Shaping a nanobody to a DUF1816 domain

A proline, flanked by two glycines, sits in a helical stretch of a DUF1816 domain-containing protein from Pleurocapsales. This helical surface, a loop and a neighboring strand form the site for a 112-residue nanobody. All structures and outcomes here are computed from predicted interfaces, not measured.

Target sequence: MMTIDRSSDSSIDGKYWWVEIVTANPQCIYYFGPFQSSQEAQTMGPGYIEDLQAEGAKEIQASIKYCNPKQLTIFEGESC

Starting nanobody: EVQLVESGGGLVQAGGSLRLSCVASGIGANTNAMAWYRQPPGNERDWVATIAGETTTYADSVKGRFTVSRDNAKNTLYLQMNSLEPEDTATYYCWDILLQIWGQGTLVTVSS

Structure prediction before any mutation:
């Protein structure tokens, strides 16, 4: 499971670009980033998806968001 | 603007094979993280397979019969479907996971 250090912050509003990945089995929400642009997030996103598939995730949903997530991994079920 | 166009659908007998294609076009188009879904008549869209980087995953109902591949030079995603069953009858869609873009779909009908 991958987590990102949020101590490195140059954004005025505290928001950056993130890859949000939602898995169904295991049932989790992940935020990967931060990125300075949506293009950078888009370029890096497939690697994170591949990593989660290698850990056993099957159906994956993802999006690129400009945000400041308060939690980088959110467990919506009993396991991740 | 990125667009996805599926092709290769048609009528096939049970036990037969088909190969579907999904061409990604437009500035920034790629097939790095893609999925196949299908929608049987009168039902919801069901996940079929995902490919990201070098890793593929499959729904249990198609594992061993369907294979996803890509040709990066052509920005094309493929779904090879073998040992087709009538239950595989559906409109098949490709989907770009990060851009959240669907193709228009291609109909596969499997008759017994």
């Amino acid at each position: 499971m991958m987590t990102i250090d949020r101590s490195s912050d140059s954004s005025i509003d505290g928001k950056y670009w993130w890859v949000e990945i939602v898995t169904a089995n295991p049932q989790c929400i992940y935020y990967f980033g931060p990125f300075q642009s949506s293009q950078e997030a888009q370029t890096m996103g497939p690697g994170y998806i591949e990593d989660l598939q290698a850990e056993g995730a099957k159906e994956i949903q993802a999006s690129i968001k400009y945000c400041n997530p308060k939690q980088l991994t959110i467990f919506e079920g009993e396991s991740c | 603007e990125v667009q996805l166009v599926e092709s290769g659908g048609g009528l096939v007998q049970a036990g037969g094979s088909l190969r579907l294609s999904c061409v990604a076009s437009g500035i920034g188009a790629n097939t790095n993280a893609m999925a196949w879904y299908r929608q049987p008549p009168g039902n919801e869209r069901d996940w079929v397979a995902t490919i990201a980087g070098e890793t593929t995953t499959y729904a249990d109902s198609v594992k061993g019969r369907f294979t996803v591949s890509r040709d990066n030079a052509k920005n094309t995603l493929y779904l090879q479907m073998n040992s087709l069953e009538p239950e595989d009858t559906a409109t098949y869609y490709c989907w770009d996971i990060l851009l959240q873009i669907w193709g228009q779909g291609t109909l596969v009908t499997v008759s017994s």

Residues are numbered sequentially along each chain, not by an antibody convention. The nanobody's CDR1 rests against the proline, target P46, while CDR2 follows the helix past target I49, E50 and Q53. CDR3 spans helix and strand, and framework residues Y37, W47 and D60 meet K58 and E59 in the target's loop. Each variant carries one substitution in the template, the best design so far, and replaces it only if predicted to be better.

Against the target, the G53L variant is predicted to perform better than the starting nanobody. Glycine at this CDR2 position only grazes target E50, whereas leucine lies against both E50 and P46. A proline ring and the methylene groups of a glutamate offer nonpolar surface, and covering it probably accounts for the gain. G53L becomes the template.

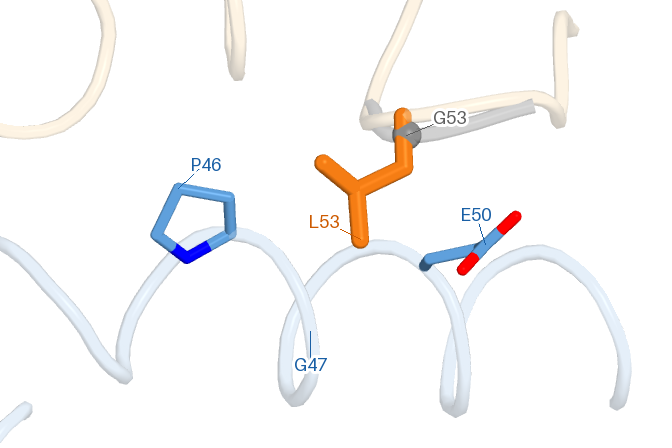
G53L beside target P46, G47 and E50, with the old side chain in gray, the new one in orange and target residues in blue. These views use one predicted model apiece and draw its polar contacts as dashes; the discussion ignores those that don't recur across predictions.

Adding E54S to the binder should leave binding about the same. The backbone of this CDR2 residue hydrogen-bonds to target E50 in both forms, and serine adds a side-chain bond to it. That addition may bring little because it competes with water. The template keeps E54.

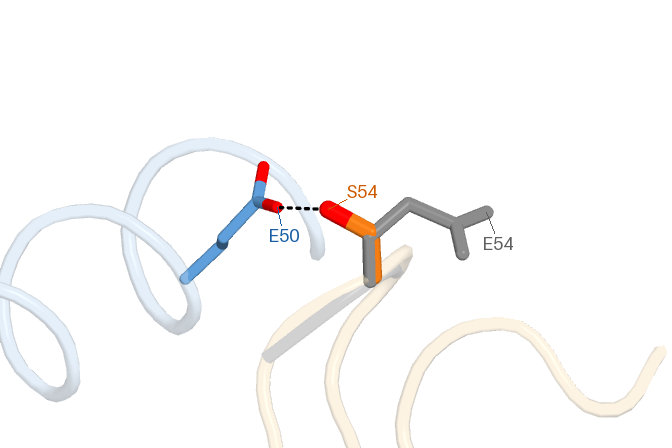
E54S beside target E50.

Engineered into the template, I97F greatly loosens predicted binding. In CDR3, I97 fits against target I49 and A62, where helix meets strand. The phenylalanine variant yields no reliable model of the complex, so its contacts are unknown, but a rigid ring may be too large for this space.

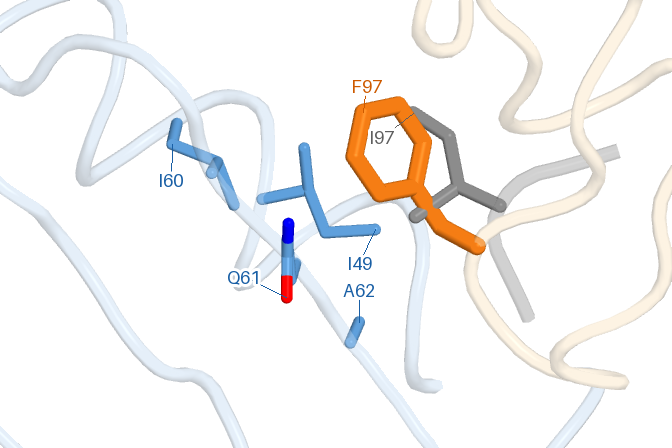
I97F among target I49, I60, Q61 and A62.

Taken on its own, L98Y appears in the models to disfavor binding strongly. Binder L98 covers target G45, P46 and I49, where the glycine's lack of a side chain allows a close approach to the helix. With tyrosine, no dependable pose emerges. Its longer, flatter shape and polar tip plausibly suit this nonpolar patch poorly.

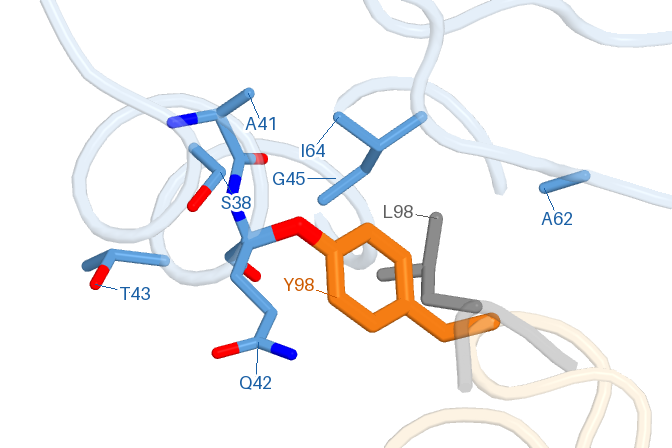
L98Y near target Q42, G45, A62 and I64.

Predicted binding by the T55N variant resembles that of the template. In CDR2, T55 touches and hydrogen-bonds to both target E50 and Q53, while asparagine engages only Q53. Binder T50, A52 and T57 lose their bonds to Q53, and L98 reaches target I64. The polar network seems able to rearrange at little cost, and T55 stays.

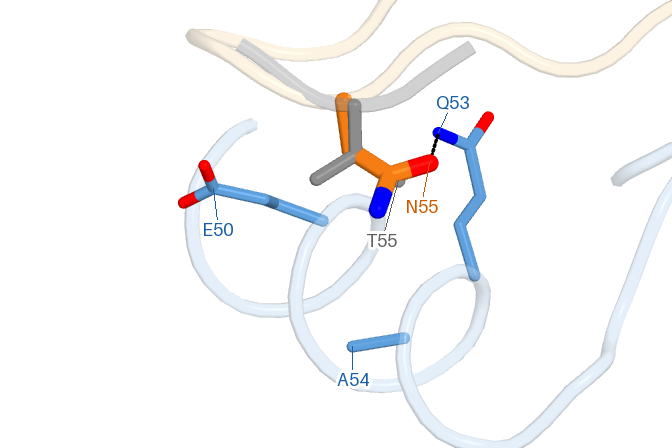
T55N beside target E50, Q53 and A54.

The L99F variant is expected to perform far worse than the template. Both leucine and phenylalanine at this CDR3 position lean on target Q42. Elsewhere, binder Y37 loses its packing against target E59, while L98 and Q100 gain contact with the strand. These modest shifts do not explain so large a loss.

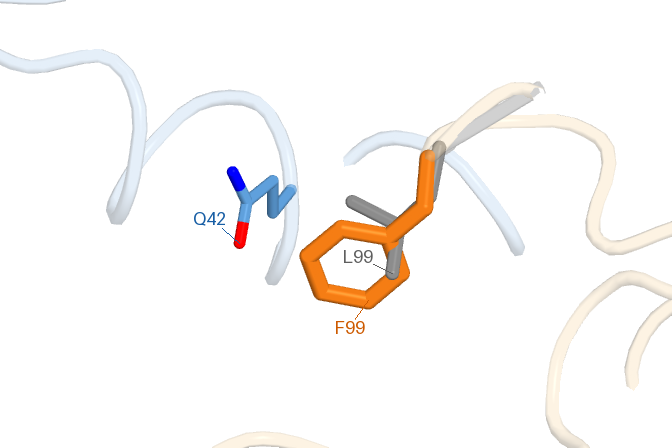
L99F beside target Q42.

Introducing Q100N should make little difference to binding. In CDR3, Q100 hydrogen-bonds to the backbone of target A62. Asparagine, one methylene shorter, holds no lasting contact, though binder L98 again reaches target I64. The bond to the strand appears dispensable, but the change offers no advantage and is dropped.

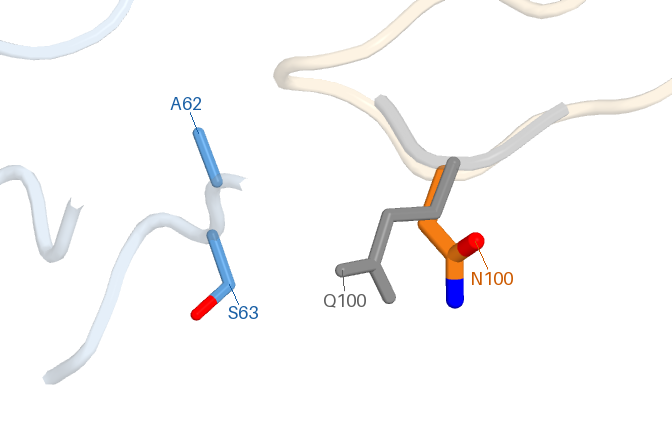
Q100N beside target A62 and S63.

In the template, N32M preserves modelled binding. Methionine in CDR1 rests on target P46 just as asparagine does. Binder L53 gains contact with target G47 and L98 with I64, while Y37 eases away from target E59. A more hydrophobic residue on this side of the proline seems to add nothing overall, so N32 remains.

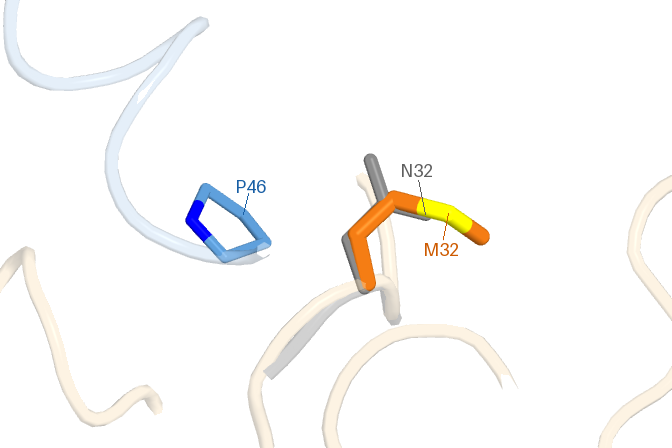
N32M beside target P46.

By itself, T57W is predicted to weaken binding sharply. In CDR2, T57 bridges helix and loop, hydrogen-bonding to target Q53 and the backbone of target K58. Tryptophan keeps Q53 but loses K58, and the framework's Y37 and W47 lose hold of target E59 and K58, respectively. Binder G28 and L98 gain contacts around target Q42, suggesting that the bulky indole tilts the nanobody away from the loop.

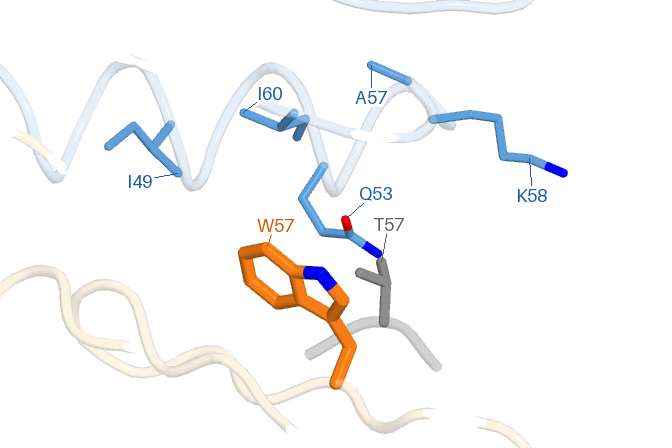
T57W among target I49, Q53, A57, K58 and I60.

Computed binding by the Y58K variant is close to that of the template. Tyrosine and lysine at this CDR2 position both only brush the target's K58, probably too lightly for the new positive charge to matter. Binder T50, A52 and T57 again lose their bonds to target Q53 without an evident penalty. Y58 is kept.

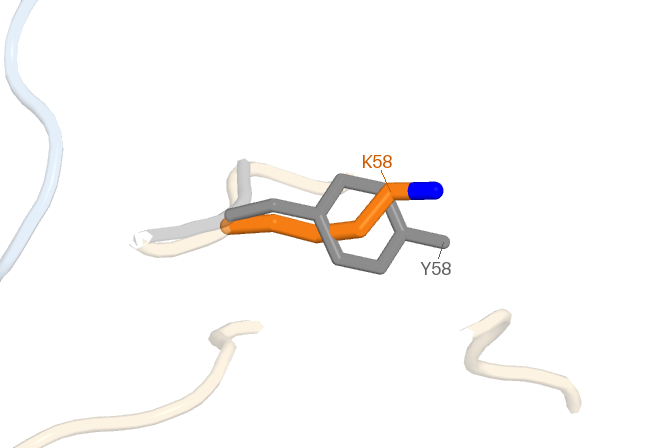
Y58K, with no target residue near enough to be drawn.

The T56Q variant performs on a par with the template in the predictions. In CDR2, T56 has only a glancing contact with target Q53, and the longer glutamine finds no steady partner. The backbone bonds from binder T50 and A52 to Q53 lapse as well. This position seems peripheral, and threonine stays.

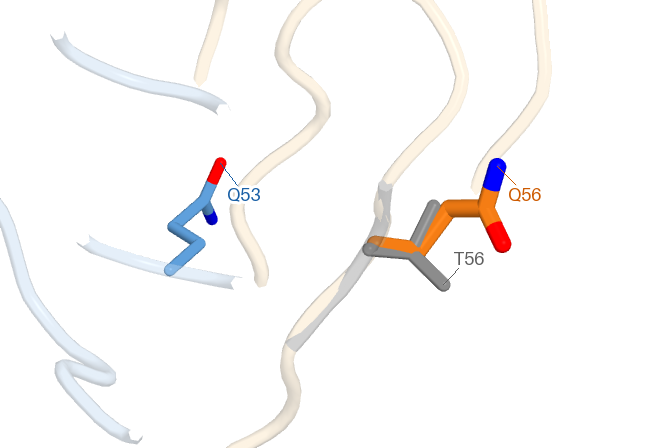
T56Q beside target Q53.

Adding E54K should leave binding essentially unchanged. Reversing a charge beside target E50 might seem attractive, but lysine forms no salt bridge and keeps only the backbone hydrogen bond that glutamate makes. Together with E54S, this suggests that the main chain matters more here than the side chain. The template is unchanged.

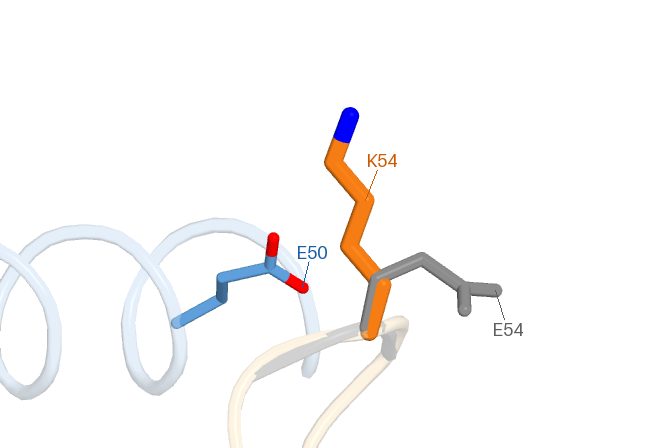
E54K beside target E50.

Built into the template, W95N tightens predicted binding. At the base of CDR3, W95 lies against target Q61, whereas asparagine makes no persistent contact. Binder L98 gains target I64 and Q100 gains S63, while A52 loses its backbone bond to target Q53. Removing the indole may let CDR3 settle against the strand, although the same gains accompany L99F and cannot alone explain the result. G53L/W95N becomes the template.

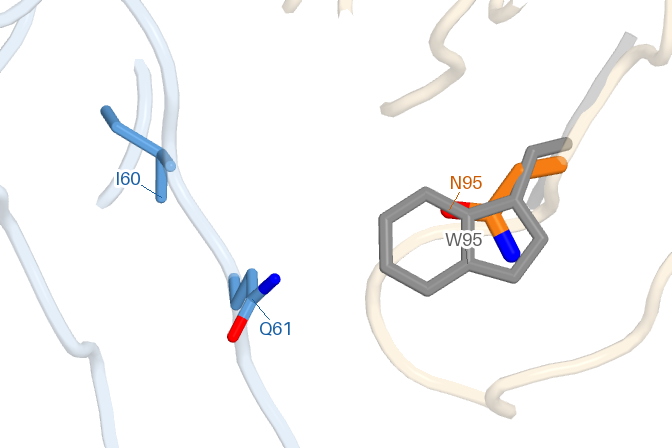
W95N beside target I60 and Q61.

On its own, T57H appears in the models to disfavor binding. Histidine still touches target Q53, now bonding to its backbone, but gives up threonine's bond to the backbone of target K58. Binder Y37 also loses its packing against target E59, and backbone bonds from T50 and T55 to the helix lapse. Both rings tried at position 57 break the link to the loop, and the larger costs more, which suggests that threonine's small size and hydroxyl suit the gap.

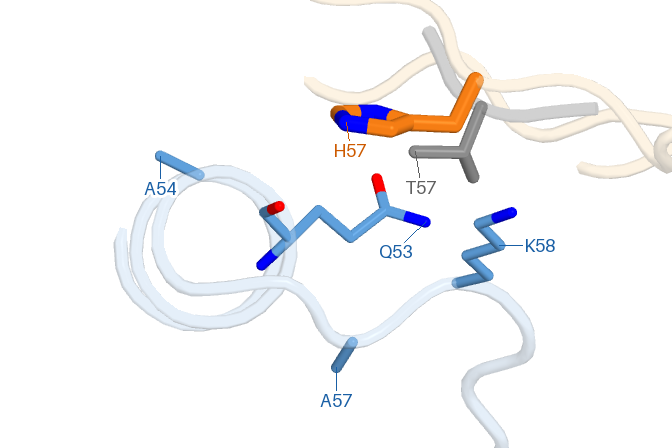
T57H among target Q53, A54, A57 and K58.

Predicted binding by the Y58F variant matches that of the template. Removing the hydroxyl leaves the same faint contact with the target's K58 and alters nothing else at the interface. As with Y58K, the side chain seems too remote to matter, and tyrosine is retained.

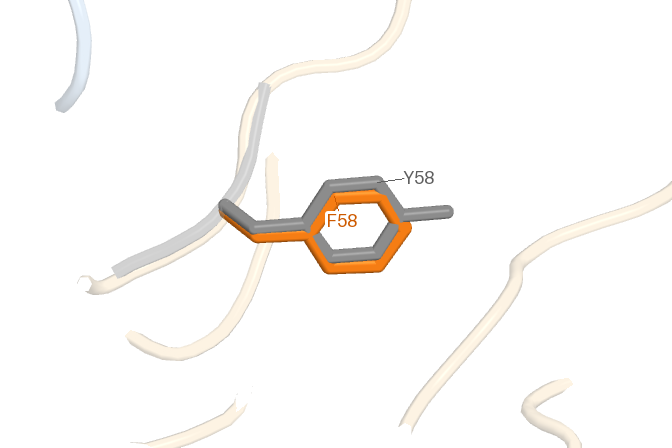
Y58F, with no target residue close enough to appear.

Against the target, the L53F variant is expected to perform about as well as the template. Phenylalanine covers target P46 and E50, as leucine does, and extends to G47, while nearby CDR2 backbone bonds shift from target E50 toward Q53. This patch seems open enough to accept a ring without rewarding the extra area. L53 stays.

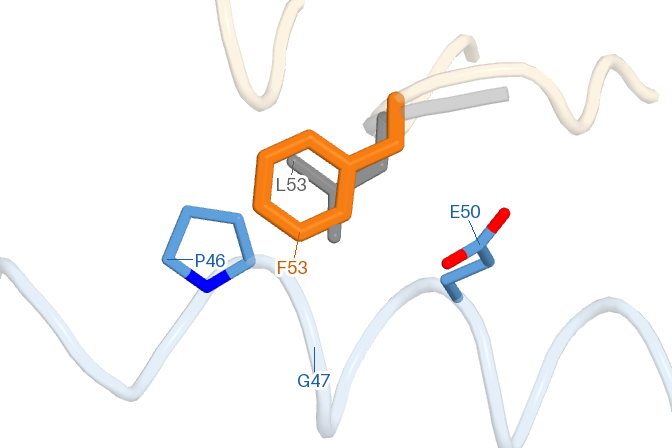
L53F beside target P46, G47 and E50.

Introducing A52V should make binding much weaker. In CDR2, the methyl group of A52 sits against target I49 and E50. Valine also touches P46 and Q53, but binder T50 and T57 lose hydrogen bonds to target Q53, and Y37 loses packing against E59. New backbone bonds form from binder G28 to target Q42 and from L98 to I64. The branched side chain probably wedges the nanobody into a poorer position despite touching more of the helix.

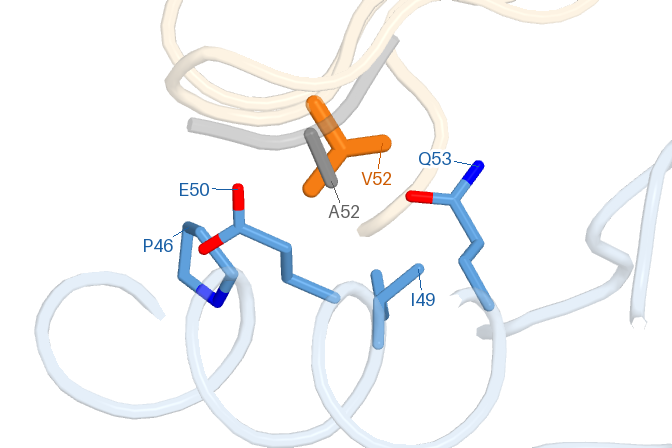
A52V among target P46, I49, E50 and Q53.

Engineered into the template, A52Q greatly loosens predicted binding. The variant gives no trustworthy complex to compare with alanine's fit against target I49 and E50. Valine is branched and nonpolar while glutamine is long and polar, so the likeliest shared cause is that both are larger than alanine.

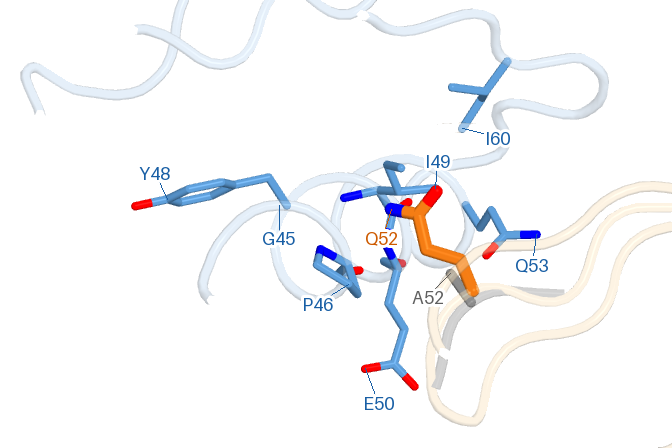
A52Q laid onto the template's pose, near target P46, I49, E50 and Q53.

The best design overall is G53L/W95N. It is predicted to bind far better than the starting nanobody, and its interface is modelled with confidence.

Final nanobody: EVQLVESGGGLVQAGGSLRLSCVASGIGANTNAMAWYRQPPGNERDWVATIALETTTYADSVKGRFTVSRDNAKNTLYLQMNSLEPEDTATYYCNDILLQIWGQGTLVTVSS

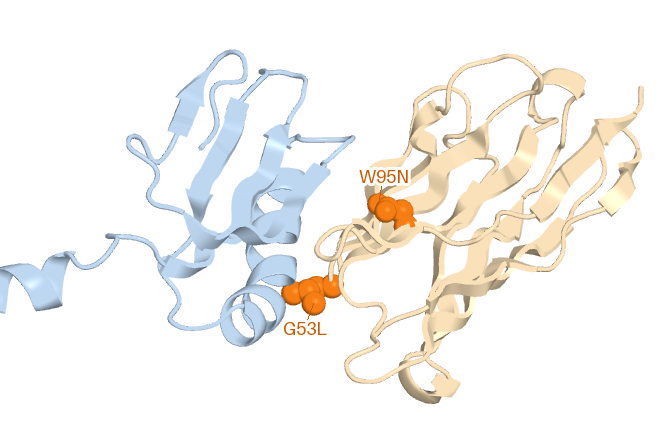
The final complex, with the target in pale blue, the nanobody in pale orange and the side chains of L53 and N95 as orange spheres.

For this target, the predictions favor close nonpolar coverage of the helix around P46 and I49, with side chains matched to the available room. On the binder, that means alanine at 52, leucine or phenylalanine at 53, and the aliphatic I97, L98 and L99 in CDR3. Asparagine is preferred to tryptophan at 95, even though it makes no steady contact.

The models also favor threonine at binder position 57, linking target Q53 to the backbone of K58. Beside it, binder Y37 hydrogen-bonds to target E59, W47 lies against the loop and D60 forms a salt bridge with K58, though these framework residues are untested by substitution. Binder positions 32, 54, 55, 56, 58 and 100 tolerate the changes tried without a predicted gain. The changes to avoid are enlarging A52 and placing aromatic rings at 57, 97, 98 or 99.